# Reading a minibinder interface on a GIY-YIG nuclease

The target is a GIY-YIG nuclease family protein from Neisseriales. The site considered here combines helical surface, a short stretch of strand and a loop residue, and the binder is a helical miniprotein of 75 residues.

Target sequence: MAQPWFLYVLACQGGGLYTGVTPDVARRWAAHLAGKGARYTRSFPPQQLALVVEFASKGEALSAERAVKAMRAADKRAWLLSCGGQLPAPSMSAKTSVRPLAA

Starting binder sequence: MSEVERIVEEVMEAHKLFLKGMGASPEAEDFIRRELAKEVREFERRGEIEQAAARLSANPGLMVRLVNEYKRRAQ

The two are predicted to dock like this:
Amino acid sequence: MAQPWFLYVLACQGGGLYTGVTPDVARRWAAHLAGKGARYTRSFPPQQLALVVEFASKGEALSAERAVKAMRAADKRAWLLSCGGQLPAPSMSAKTSVRPLAA
Amino acid sequence: MSEVERIVEEVMEAHKLFLKGMGASPEAEDFIRRELAKEVREFERRGEIEQAAARLSANPGLMVRLVNEYKRRAQ
């Protein structure tokens, strides 16, 4: 009689990703938005709930969390997209403040 | 390589780094390939083989379950 658990990935300001597990995505998402979720997401507020994956148990979700956290950031993004996840659209330029204004 | 095998390898490639992070051995990967072939043939039986690669690539939960199933059977 296992309760489902979820792996979730947040796309955060600054381009980073935050990975966690929870039995209740809505509550956890609300906590992150309120600045009560994690130190990282207080410093880099979440912009989007990029991926949610349901697992039959906490142990399975934790195994998945470890695997995702072991990936390099670029590989994590590629994997997330292959799973049907969504990331914020990039701006017209990756660094608007660096784009030449003299052009 | 058959169409089923081609789709299985596409799914394996999509999850390659995830499976490495789970510590999947080459033997576990062989088990996963066999189980994925069964899944792809089920899509084929339903007339949905064109959807198999995308749907299975979008299913990391299945990857976790298969790794864990292999570990149970290997005991």

The target's helices supply Glu60, Ser63, Ala64, Ala67, Val68, Asp75, Trp79, Ser82 and Cys83. Its strand adds Val53, Glu54 and Phe55, and the loop adds Met71. All structures and binding outcomes here are computational predictions, and none has been measured.

Each mutant is made from the best design so far, called the incumbent, and compared with it. Mutations always refer to the binder.

## 1. L17E+V64L

The binder's Leu17, in helix 1, rests against the target's Asp75, while its Val64, in helix 4, meets target Phe55 and Glu60. The double mutant underperforms in silico, so the starting design remains the incumbent.

No reliable bound arrangement is predicted. Glutamate may be repelled by Asp75, or leucine may be too long for the space valine fills, but the two effects cannot be separated.

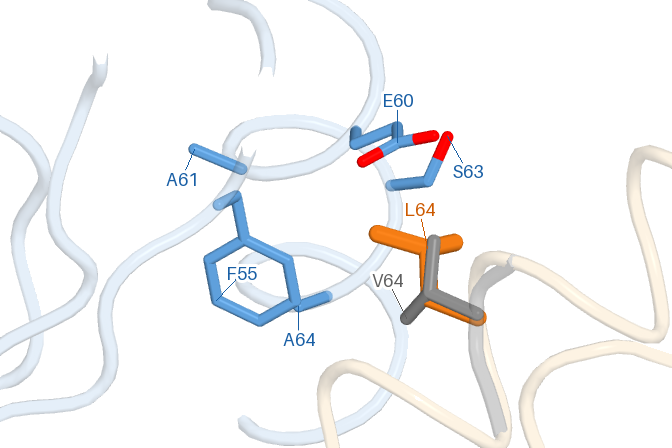
V64L laid onto the earlier design's pose, with the old side chain gray, the new one orange and target residues, including Phe55 and Glu60, blue. These views use one predicted model apiece and draw its polar contacts as dashes; the discussion ignores those that don't recur across predictions.

## 2. F18I

Phe18, in binder helix 1, lies among the target's Ala64, Ala67, Val68, Met71 and Trp79. By the score, the mutant is far inferior, and Phe18 stays.

The binder can no longer be placed with confidence. Isoleucine is also hydrophobic, but it is shorter and branches near the backbone, so it probably cannot span this patch as a flat aromatic ring does.

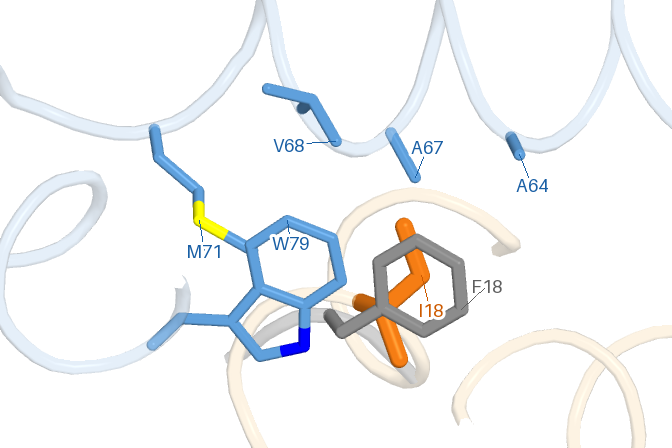
F18I overlaid on the earlier pose, among target Ala64, Ala67, Val68, Met71 and Trp79.

## 3. L17P

Here the binder's Leu17, which contacts target Asp75, changes alone. The mutant outperforms the starting design in silico and becomes the incumbent.

Pro17 keeps the Asp75 contact and adds target Met71. Nearby, binder Met22 now settles against target Ser63 and Ala67, while binder His15 loses its hydrogen bond to target Trp79. Proline restricts the backbone and often bends a helix, so it may reposition this part of helix 1, gaining enough packing to outweigh the lost bond.

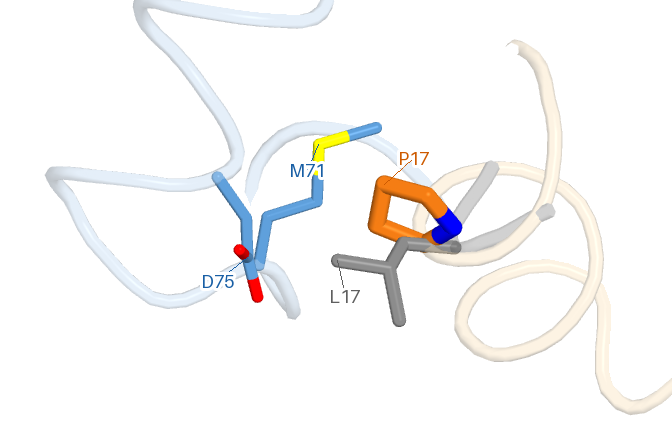
L17P beside target Met71 and Asp75.

## 4. V64R

Val64 of binder helix 4 sits against the target's Phe55 and Glu60. With arginine there, the design underperforms by a wide margin in silico and is set aside.

The prediction yields no dependable complex. Although arginine could in principle pair with Glu60, a long, charged chain probably fits poorly where a compact nonpolar one was packed. A nearby opposite charge does not guarantee a salt bridge.

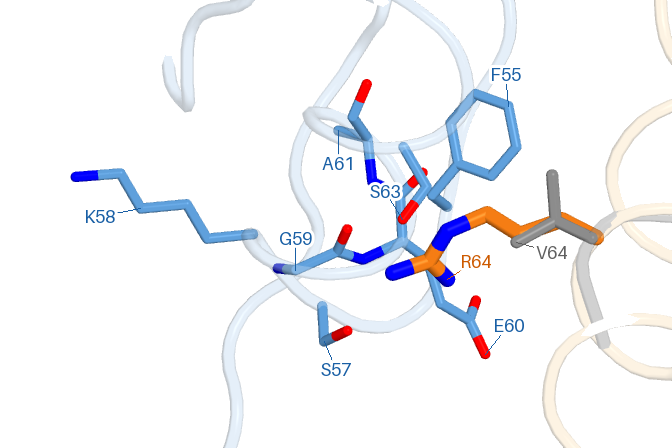
V64R superimposed on the earlier pose, near target Phe55, Lys58, Glu60 and Ser63.

## 5. P17N+M22W+P60F+G61M

In binder helix 1, Pro17 touches target Met71 and Asp75, and Met22 touches target Ser63 and Ala67. In helix 4, Pro60 nestles against target Val53, Trp79 and Cys83, while Gly61 only grazes target Phe55. The combination is far inferior by the score, and none of it is kept.

How this mutant would dock is uncertain. Three positions gain considerable bulk and two prolines disappear, so crowding and altered backbone shape are both plausible, with no single mutation identifiable as the cause.

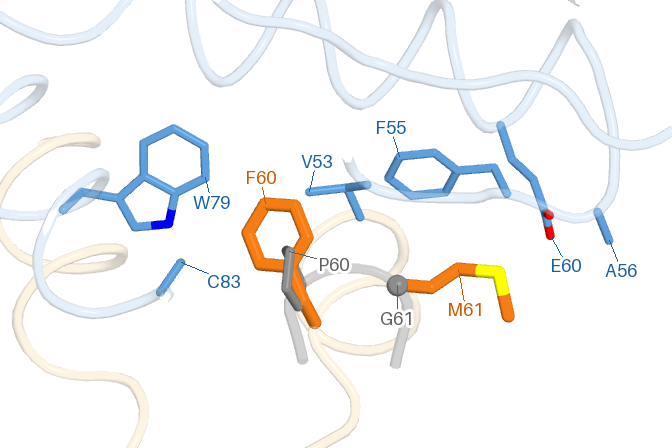
P60F and G61M, with target Val53, Phe55, Trp79 and Cys83.

## 6. G61R

The binder's Gly61, in helix 4, has no side chain and makes only marginal contact with target Phe55. Arginine proves superior by the score, and G61R joins L17P in the incumbent.

Arg61 lies against Phe55, and the hydrogen bond from binder His15 to target Trp79 returns. The gain may come from covering the aromatic ring, from the restored bond, or from steadying the helix by replacing a flexible glycine.

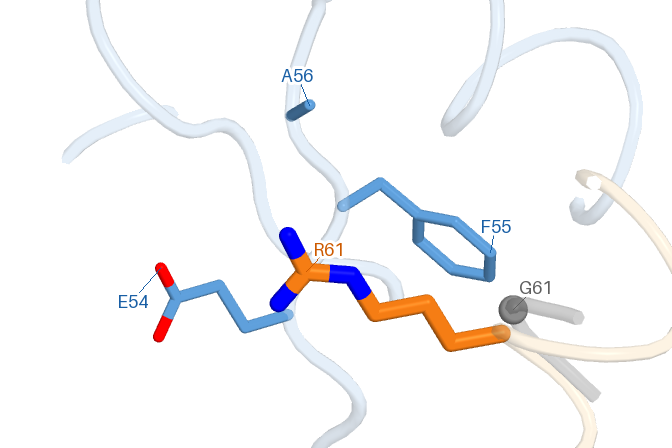
G61R next to target Glu54, Phe55 and Ala56.

## 7. N68R

Asn68, farther along binder helix 4, just brushes the target's Glu60. In silico, the mutant greatly underperforms the incumbent, which keeps Asn68.

Arg68 presses against Glu60 and forms a hydrogen bond with target Ser63, but the bond between binder His15 and target Trp79 is lost. Mutant 3 lost that bond and still improved, so the contacts do not readily explain a drop this large.

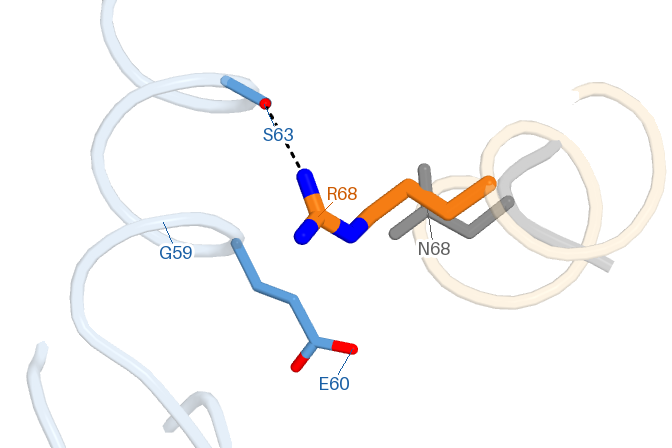
N68R with target Gly59, Glu60 and Ser63.

## 8. G21N+M22V+R61K+V64M

On binder helix 1, Gly21 lightly touches target Ala67 and Ala70, and Met22 rests on target Ser63 and Ala67. On helix 4, Arg61 and Val64 share target Phe55, with Val64 also reaching target Glu60. The score rates this mutant far inferior, leaving the incumbent unchanged.

No trustworthy pose emerges. Valine may be too short at position 22, or methionine too long at 64, although the other two mutations could matter as much.

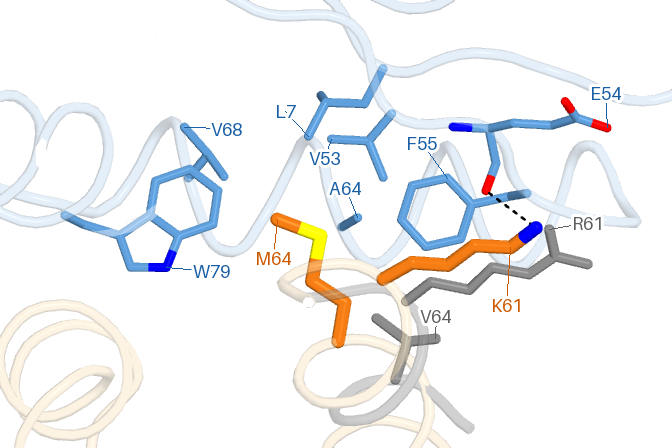
R61K and V64M, with target residues including Val53, Phe55, Ala64 and Trp79.

## 9. F18I

In the binder that now carries Pro17 and Arg61, Phe18 still contacts the target's Ala64, Ala67, Val68, Met71 and Trp79. Isoleucine underperforms heavily in silico and is not carried forward.

As with mutant 2, the binding geometry is unresolved. The same result in two backgrounds strengthens the inference that this patch needs the size and shape of the ring as well as its hydrophobicity.

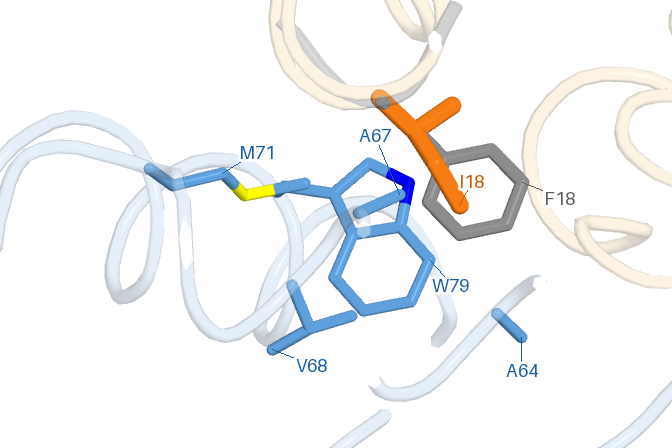
F18I with target Ala64, Ala67, Val68, Met71 and Trp79.

## 10. A14L+S57N+A58L+N68W

Binder Ala14, in helix 1, skims target Trp79 and Ser82. In helix 3, Ser57 skims target Ser82 and Cys83, and Ala58 sits against that cysteine. Asn68, in helix 4, is at the fringe of target Glu60. Together the mutations are far inferior by the score, and the incumbent stands.

Leu14 now packs against Ser82, Asn57 remains peripheral, and Leu58 keeps the Cys83 contact. Trp68 covers target Gly59, Glu60 and Ser63, hydrogen bonding to the last. These added contacts do not explain the decline, though the extra bulk may strain the fit.

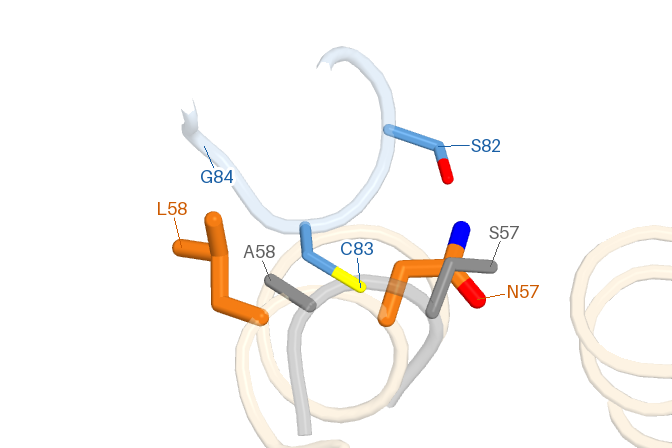
A58L and S57N near target Ser82, Cys83 and Gly84.

## 11. R61K

Arg61, in binder helix 4, leans on the target's Phe55. The lysine mutant underperforms in silico, so arginine is retained.

Lys61 makes only glancing contact with target Val53, Glu54 and Phe55. Since both side chains are positive, the difference probably lies in the looser packing against Phe55.

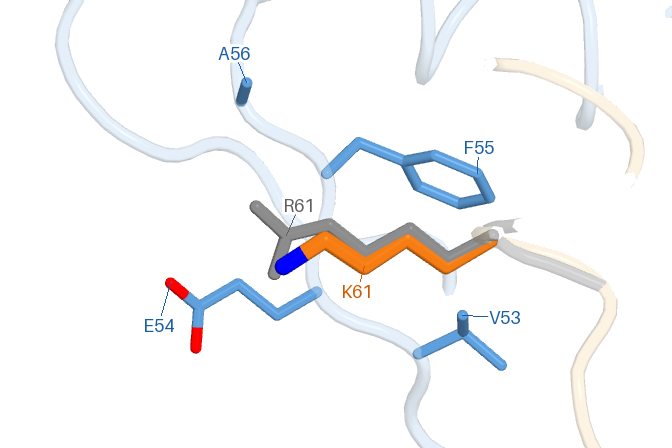
R61K alongside target Val53, Glu54, Phe55 and Ala56.

## 12. S57N+R61A

The binder's Ser57, in helix 3, grazes target Ser82 and Cys83, and its Arg61 contacts target Phe55. This pair is superior by the score, giving an incumbent with Pro17, Asn57 and Ala61.

Asn57 touches the same residues just as lightly, while Ala61 packs against Phe55 with only a methyl group. Position 61 therefore seems to need neither length nor charge: arginine and alanine both make a contact that glycine and lysine barely manage. Neither mutation is tested alone, however, so the gain belongs to the pair.

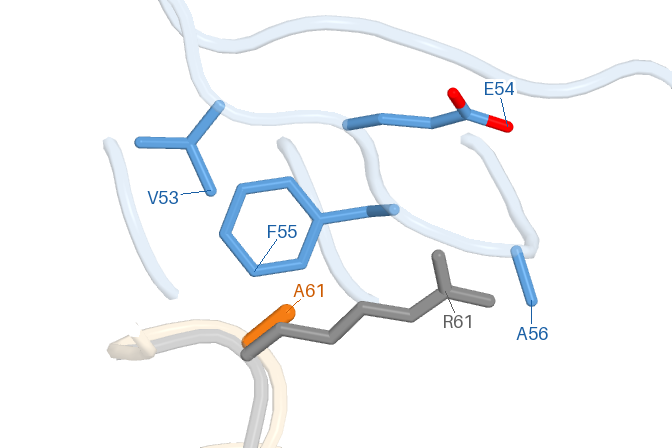
R61A facing target Val53, Glu54, Phe55 and Ala56.

## 13. P17F

Pro17, in binder helix 1, lies against the target's Met71 and Asp75. The mutant is about level with the incumbent by the score, and Pro17 stays.

Phe17 contacts the same residues. That such different side chains fare alike suggests that reaching Met71, where the original leucine did not pack, matters more than any backbone effect peculiar to proline.

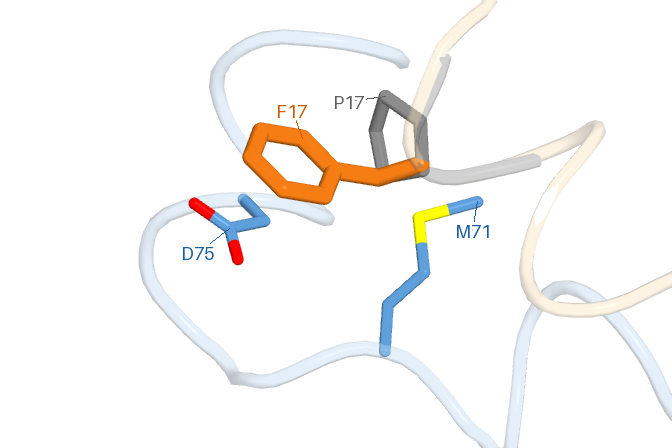
P17F beside target Met71 and Asp75.

## 14. H15Q+M22L+D30E+I49L

In binder helix 1, His15 hydrogen bonds to target Trp79, and Met22 meets target Ser63 and Ala67. Asp30 in helix 2 and Ile49 in helix 3 have no persistent contact with the target. The mutant outperforms the incumbent in silico, and all four mutations are carried forward.

Gln15 preserves the hydrogen bond, Leu22 preserves the packing, and Glu30 and Leu49 stay off the interface. The unchanged contacts leave the gain unexplained. Leucine is less flexible than methionine and may cost less to hold in place, but effects on the binder's own fold are also possible.

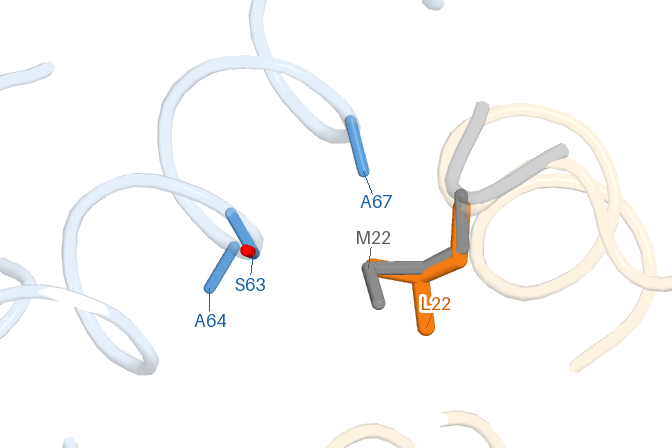
M22L with target Ser63, Ala64 and Ala67.

## 15. P17Y+F18Y+L22T+A58V

Binder Pro17 contacts target Met71 and Asp75, Phe18 fills the nonpolar patch around target Val68, and Leu22 rests on target Ser63 and Ala67. Ala58, in helix 3, by now only brushes target Cys83. The result is far inferior by the score, and the incumbent holds.

The complex cannot be modelled with confidence. Tyrosine at 18 may push a hydroxyl into nonpolar surroundings, and threonine at 22 offers less hydrophobic surface, but neither change is isolated here.

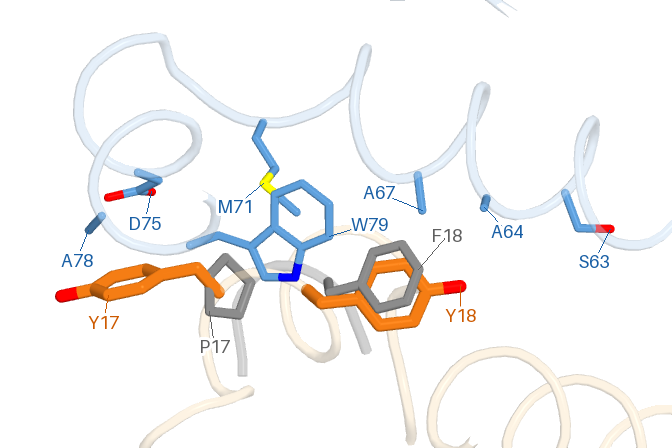
F18Y and P17Y, with target residues including Ala64, Ala67, Met71, Asp75 and Trp79.

## 16. Q15Y

Gln15, in binder helix 1, forms a hydrogen bond with the target's Trp79. Tyrosine underperforms sharply in silico, and glutamine remains.

Tyr15 packs against Trp79 in place of that bond, and binder Asn57 gains hydrogen bonds to target Trp79 and Ser82. Meanwhile, binder Phe18 loses its packing on Trp79, and binder Pro60 loses target Cys83. The large ring probably displaces central contacts that the new peripheral bonds cannot replace.

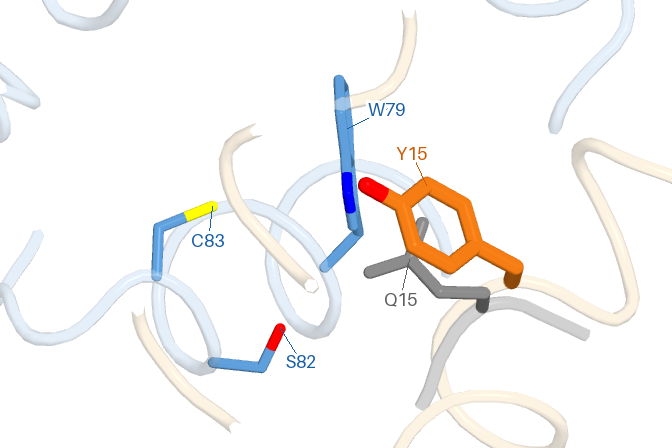
Q15Y near target Trp79, Ser82 and Cys83.

## The final design and what the target wants

The best design overall is mutant 14, which differs from the start by H15Q+L17P+M22L+D30E+I49L+S57N+G61A. It is far superior to the starting design by the score, and its interface is predicted with confidence.

Final binder sequence: MSEVERIVEEVMEAQKPFLKGLGASPEAEEFIRRELAKEVREFERRGELEQAAARLNANPALMVRLVNEYKRRAQ

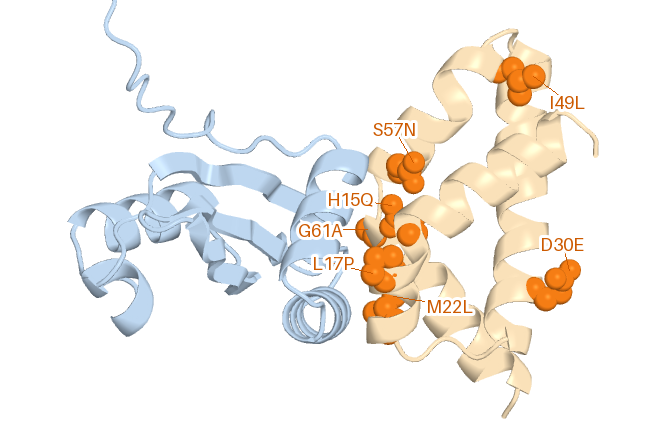
The whole final complex, with the target pale blue, the binder pale orange and the side chains that differ from the start as orange spheres.

The predictions favor a closely fitted, mostly nonpolar interface carried by binder helices 1 and 4. On helix 1, they favor phenylalanine at 18, spanning the target's Ala64, Ala67, Val68, Met71 and Trp79. Around it, position 17 suits proline or phenylalanine against target Met71 and Asp75, and position 22 suits leucine or methionine over target Ser63 and Ala67. Position 15 suits a moderately sized hydrogen-bonding partner for Trp79, such as glutamine or histidine.

On helix 4, the favored side chains are compact: Pro60 against target Val53, Trp79 and Cys83, Ala61 against target Phe55, and Val64 against target Phe55 and Glu60. Arginine can also supply the packing at 61. The case for Pro60 rests mainly on its contacts, since it is never changed alone.

The predictions disfavor isoleucine at 18, tyrosine at 15, lysine at 61 and arginine at 64 or 68. More broadly, they favor preserving the fit around the target's Trp79, Met71 and Phe55 over adding bulky side chains at the rim, even when those side chains make new contacts.